# Side-chain variants of a minibinder against a Bacillaceae IDEAL domain-containing protein

The target is an IDEAL domain-containing protein from Bacillaceae.

Target sequence: MLNIKMLKPYYVKEDKRFIRVVLAYQYFSLFIDNELYQFVPMESREIIIDRQRKRVHNVFDIFVFQRGKNIVYVSVADLLQLPDFLQHLHSIVAPYYEKEEVELTKPEENETNEVILELEKNNLRRLIDQAIDSEDRDTFRVLTTTWNRMYS

Starting binder sequence: SEEERKEHQQMKEEAEAALKLLKEKGENLTLDMVFELLKKTKNPEARDQIFELFSIAGTKDPEEKRRKVEFLIKVLEKIIEVLKKMLS

All structures and binding outcomes described here come from computation, and none has been measured.

## 1. F35V and S55T

Under F35V and S55T, predicted affinity for the target goes down sharply. In the starting design, F35 on binder helix 2 lies against target E135, D136, R137 and F140, while S55 on helix 3 hydrogen-bonds to target S152. The candidate cannot be placed reliably on the target, so its contacts are unknown. Valine probably covers too little of the surface beneath the phenylalanine ring, but the threonine may share the blame.

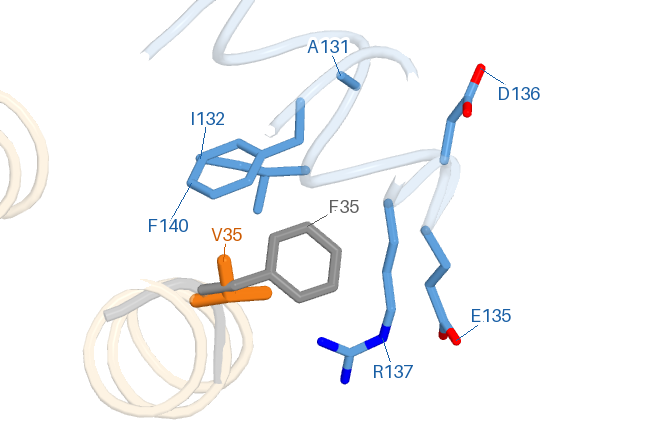
The binder's F35V site, with the old side chain in gray, the new one in orange and target residues, including E135, R137 and F140, in blue. Dashes in these pictures mark polar contacts in a single prediction; the discussion ignores those that don't recur across predictions.

## 2. E36F

E36F seems to diminish modelled affinity relative to the starting design. E36, on binder helix 2, forms a salt bridge with target R137, which a neutral phenylalanine cannot do. Losing that charge pair is a plausible cause, although the candidate yields no dependable bound structure to confirm it.

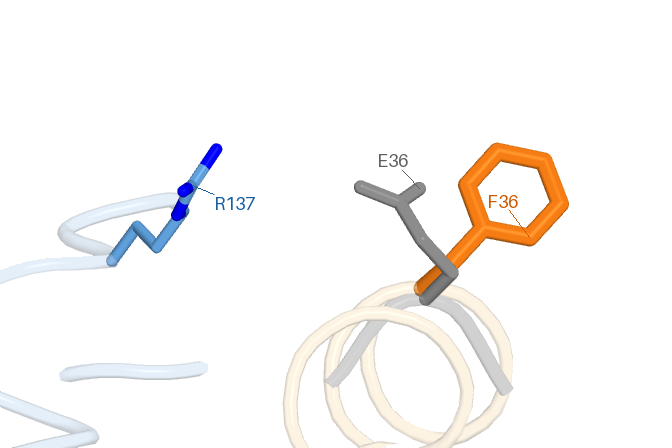
The binder's E36F mutation beside target R137.

## 3. F35H

Checked in silico, F35H looks like a downgrade from the starting design. Its binding position is again uncertain, but this time the mutation at binder position 35 stands alone. Histidine keeps a flat ring yet is smaller and more polar, which suggests that target F140 and the aliphatic stretches of target E135 and R137 prefer a broad, nonpolar partner.

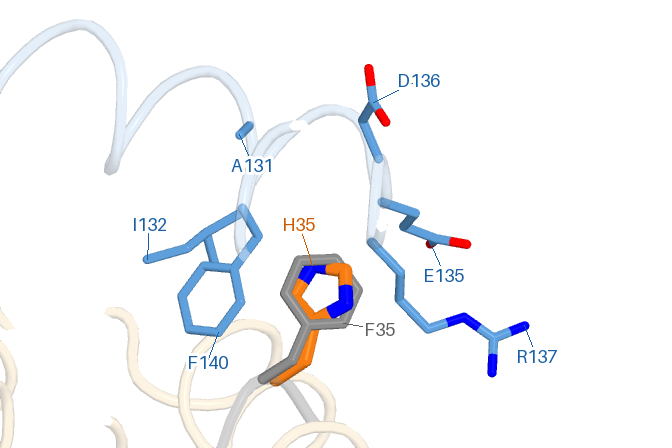
The binder's F35H mutation among target I132, E135, D136, R137 and F140.

## 4. L72R

When L72R is applied, binding is predicted to strengthen greatly. L72, on binder helix 4, has no consistent contact with the target, whereas arginine forms a salt bridge with E43 in a target loop. Its length and positive charge appear to turn an idle position into a useful one. Binder F35 also gains contact with target I132. This candidate becomes the best design so far, and R72 is carried forward.

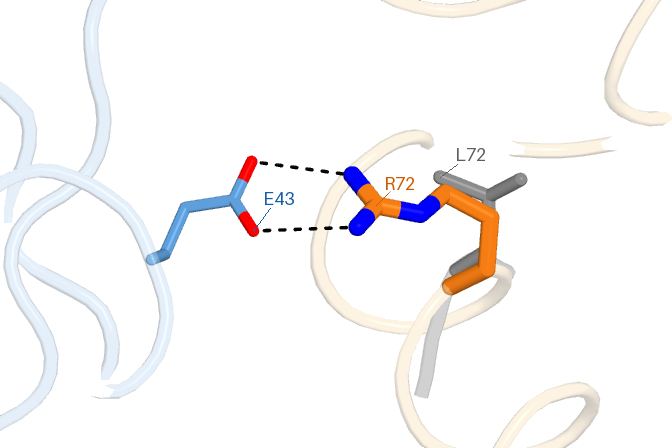
The binder's L72R mutation beside target E43.

## 5. E4Q and K39E

Should the binder also carry E4Q and K39E, its affinity is expected to fall. On binder helix 1, E4 pairs with target R55, and the neutral glutamine finds no lasting partner. On helix 2, K39 rests against target E135, while glutamate only grazes target I132, E135 and R137. The charge reversal removes a positive group near target R137 but puts a negative one near target E135, perhaps trading one repulsion for another. Either mutation could account for the decline, and neither is kept.

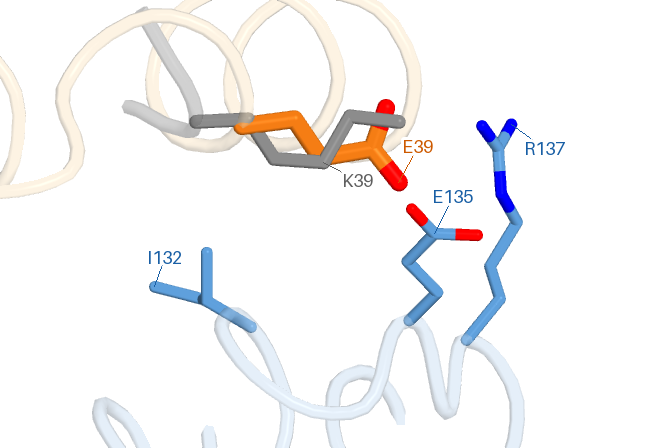
The binder's K39E mutation with target I132, E135 and R137.

## 6. F35W and R72N

Under F35W and R72N, computed affinity drops far below that of the best design so far. Tryptophan at binder position 35 touches the same target residues as phenylalanine, but the short, neutral N72 loses the salt bridge to target E43. Binder E36 also loses its bridge to target R137, and binder F54 its backbone hydrogen bond to target N148. Given the effect of L72R, removing the arginine is a likely contributor, though the larger ring may also disturb its neighbours.

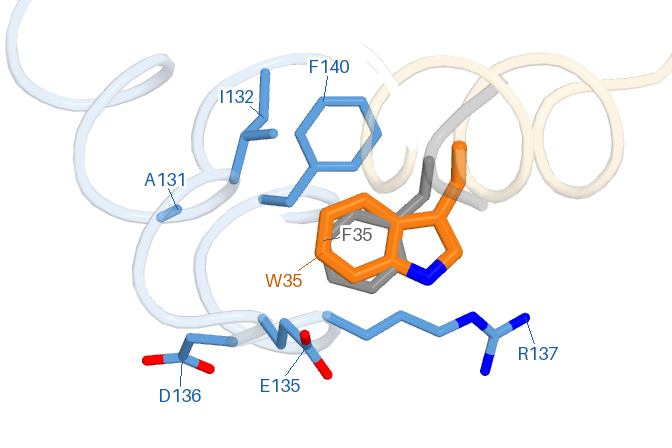
The binder's F35W mutation among target I132, E135, D136, R137 and F140.

## 7. D48H

D48H seems to diminish predicted affinity. D48, on binder helix 3, forms a salt bridge with target R125. Histidine still touches and hydrogen-bonds to that arginine, but lacks the complementary charge. The modelled interface also shifts: binder L31 and D32 gain packing contacts, while binder F51 leaves target R125 and binder F54 leaves target T144 and W147. The aspartate may therefore help to seat helix 3.

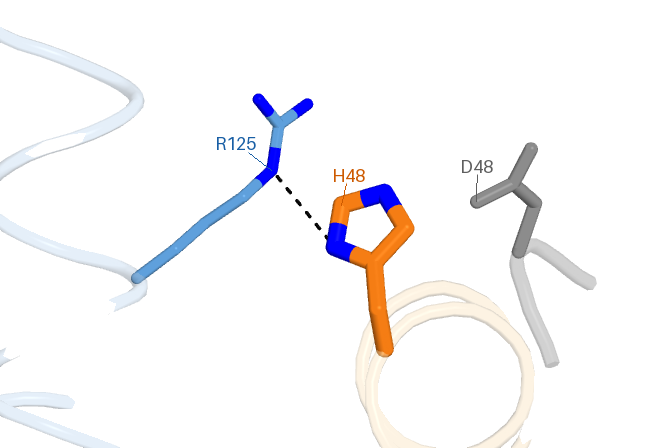
The binder's D48H mutation beside target R125, with the old binder laid onto the new pose.

## 8. F71K

Checked in silico, F71K looks like a major downgrade. F71, on binder helix 4, sits against a largely nonpolar patch formed by target M42, V64 and Y73. Lysine merely brushes target M42 and Y73, and its flexible, charged side chain is probably a poor match for this surface. A new contact between binder D32 and target R137 does not compensate.

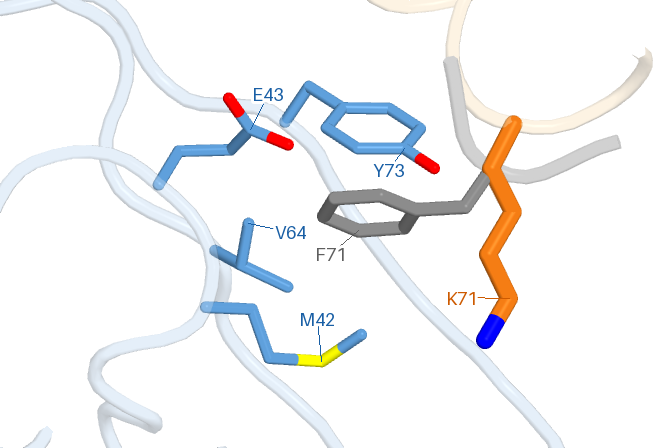
The binder's F71K mutation with target M42, E43, V64 and Y73.

## 9. M11W

When M11W is applied, the modelled association weakens. Both methionine and tryptophan at this position on binder helix 1 lie against target F60, so the visible losses are elsewhere. Binder E4 loses its salt bridge to target R55, and binder F54 and V75 part from target W147 and I62, respectively. The rigid, bulky indole may nudge the binder out of a position that flexible methionine allows.

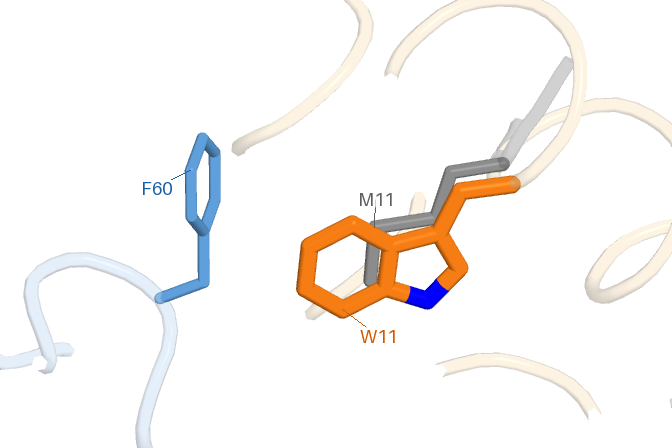
The binder's M11W mutation beside target F60.

## 10. F71A

Should the binder carry F71A, its affinity is predicted to fall. Alanine retains only a glancing contact with target Y73 and does not reach target M42 or V64. The penalty is smaller than with lysine, which suggests that losing the ring is costly and that placing a charge on this patch costs more still.

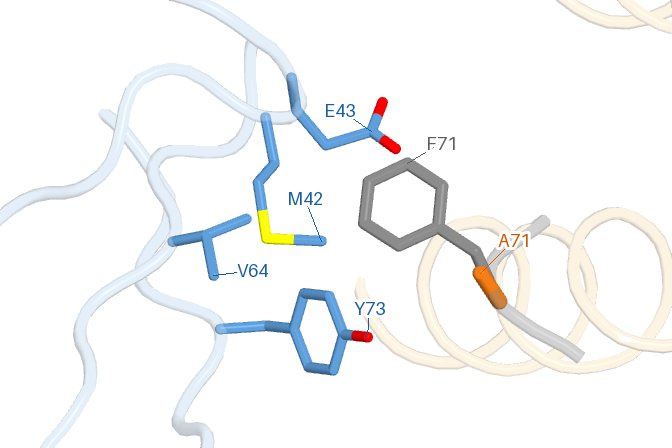
The binder's F71A mutation with target M42, E43, V64 and Y73.

## 11. K74Q

Under K74Q, computed affinity goes down steeply. K74, on binder helix 4, lies against target Y73, and glutamine does the same. Lysine can interact favourably with an aromatic ring through its positive charge, but the contacts themselves do not explain so large a loss.

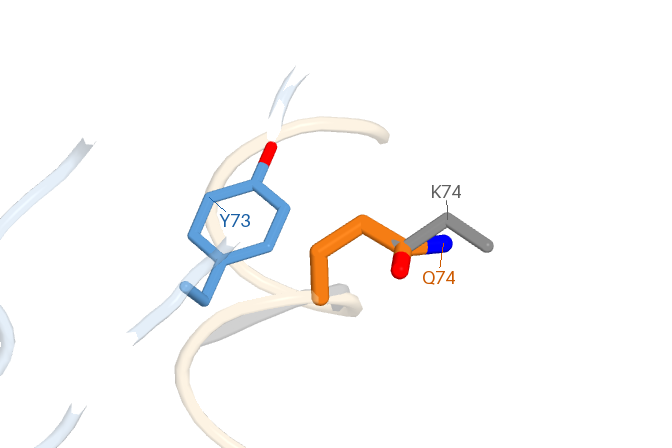
The binder's K74Q mutation beside target Y73.

## 12. K78M

K78M seems to diminish predicted affinity severely. K78, on binder helix 4, lies along target I62 and Y73 and ends in a salt bridge with target D78. Methionine preserves the packing but cannot form the bridge, and binder V75 also loses contact with target Y73. A long nonpolar chain thus appears insufficient here without the charged tip.

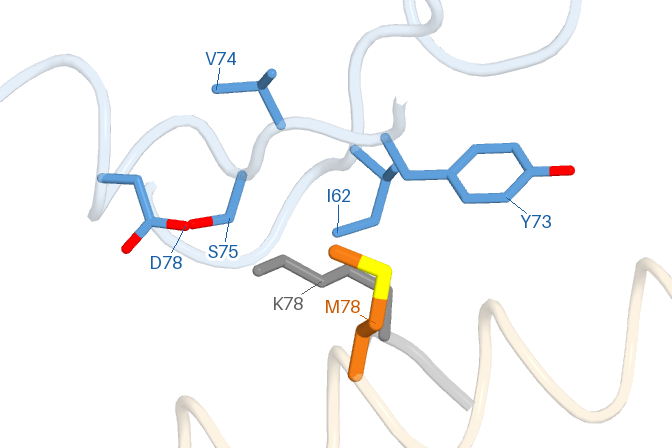
The binder's K78M mutation with target I62, Y73 and D78.

## 13. Q49K and S55E

Checked in silico, Q49K with S55E looks like an upgrade. Both positions lie on binder helix 3. Q49 has no persistent target contact, whereas lysine reaches target F60 and forms a salt bridge with target D61. In the best design so far, S55 only skims target N148 and S152, while the longer glutamate rests against target W147 and hydrogen-bonds to it.

These gains apparently outweigh the approach of binder E52 to the similarly charged target E43 and the loss of contact between binder F35 and target I132. Neither mutation can be credited alone, and both join R72 in the new best design so far.

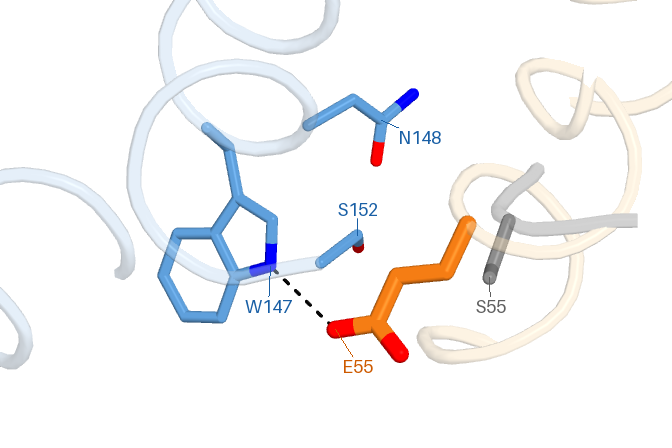
The binder's S55E mutation with target W147, N148 and S152.

## 14. E52Y

When E52Y is applied, binding is expected to persist about unchanged. Tyrosine at this position on binder helix 3 removes the negative charge near target E43 and settles against target W147. Binder E55 gains contact with target S152, but binder K49 slips off target F60. The gains and losses may simply cancel, and the mutation is not kept.

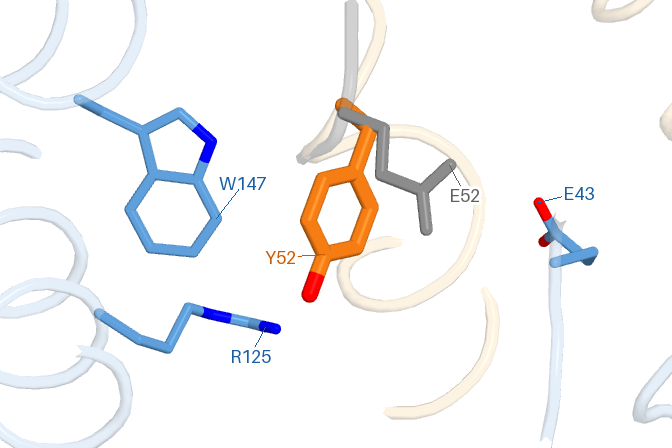
The binder's E52Y mutation with target E43, R125 and W147.

## 15. F35L and R47S

Should the binder carry F35L and R47S, its affinity is predicted to fall a long way. R47, on binder helix 3, forms salt bridges with target D129 and D133 and leans on target I132. Serine has neither the charge nor the reach for this role. Leucine keeps binder position 35 nonpolar but removes the ring next to target F140. No trustworthy complex emerges, and the effects of the two mutations cannot be separated.

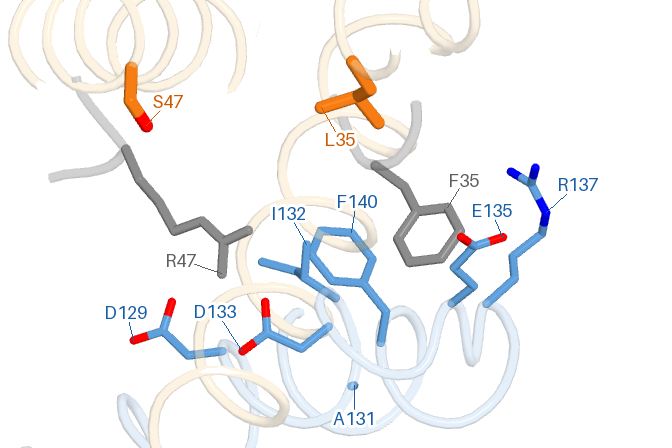
The binder's F35L and R47S mutations with target D129, I132, D133 and F140, the candidate being laid onto the earlier design's pose.

## 16. F54V

Under F54V, predicted affinity goes up. F54, on binder helix 3, contacts target I128, F140, T144 and W147. Valine keeps only the packing against target T144, along with the backbone hydrogen bond to target N148. Binder E55 gains contact with target S152 but loses its hydrogen bond to target W147, and binder K49 leaves target F60.

These contacts do not readily explain the gain. Binder E52 no longer sits close to target E43, so the smaller side chain may let the helix settle with less repulsion. V54 is carried forward in the best design so far.

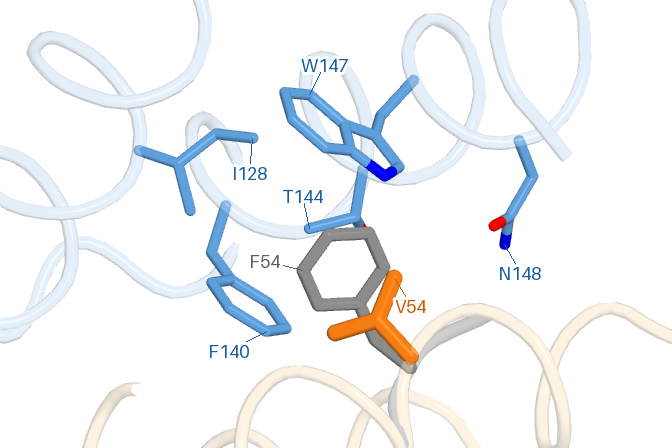
The binder's F54V mutation with target I128, F140, T144, W147 and N148.

## 17. L38F and F51I

Together, L38F and F51I seem to diminish modelled affinity greatly. On binder helix 2, F38 touches target I132 and F140 just as leucine does. On helix 3, I51 keeps the contacts of F51 with target R125 and W147 but no longer reaches target I128. Binder F35 regains contact with target I132. A gap at position 51, crowding at position 38 or both could be responsible, and neither mutation is kept.

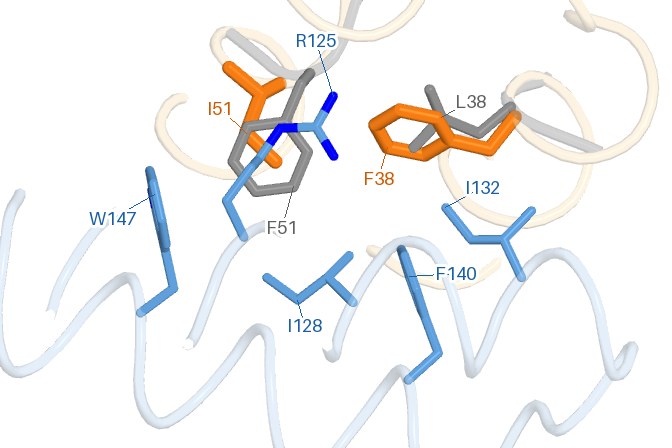
The binder's F51I and L38F mutations with target R125, I128, I132, F140 and W147.

## The overall best design and what the target favours

The best design is candidate 16, which carries Q49K, F54V, S55E and L72R. It is predicted to bind far better than the starting design, and its interface is modelled with confidence.

Final binder sequence: SEEERKEHQQMKEEAEAALKLLKEKGENLTLDMVFELLKKTKNPEARDKIFELVEIAGTKDPEEKRRKVEFRIKVLEKIIEVLKKMLS

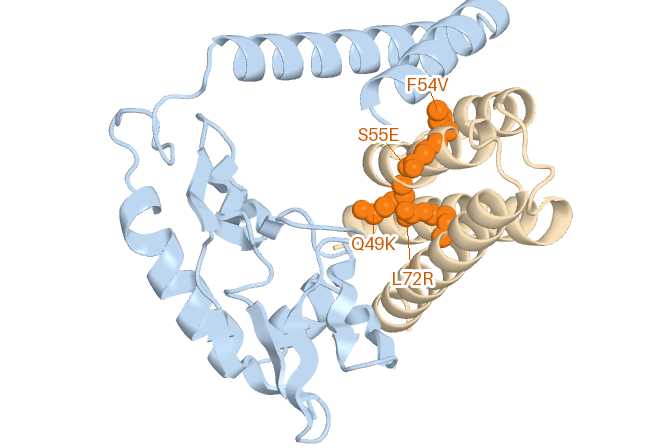
The whole final complex, with the target in pale blue, the binder in pale orange and the side chains that differ from the start as orange spheres.

The predictions favour a binder that covers two nonpolar regions. On the target's helical side, around I128, I132, F140 and W147, the binder supplies F35, L38 and F51, with valine preferred to phenylalanine at position 54. The evidence for L38 and F51 comes only from their joint replacement. On the target's strands and loops, binder F71 covers target M42, V64 and Y73, while binder H8, M11, V82, L83 and M86 surround target F60.

Around these regions, the predictions favour complementary charges. Binder R72 and K78 meet target E43 and D78, and binder E36 and D48 meet target R137 and R125. Binder R47, facing target D129 and D133, and binder K49, facing target D61, fit this pattern, although their support, like that for binder E55, comes from paired mutations. Lysine is also preferred to glutamine at binder position 74, for reasons that remain unclear.

The changes to avoid in the binder, according to the predictions, are neutralising these salt bridges, putting small or polar residues in place of F35 or F71, and enlarging M11 to tryptophan.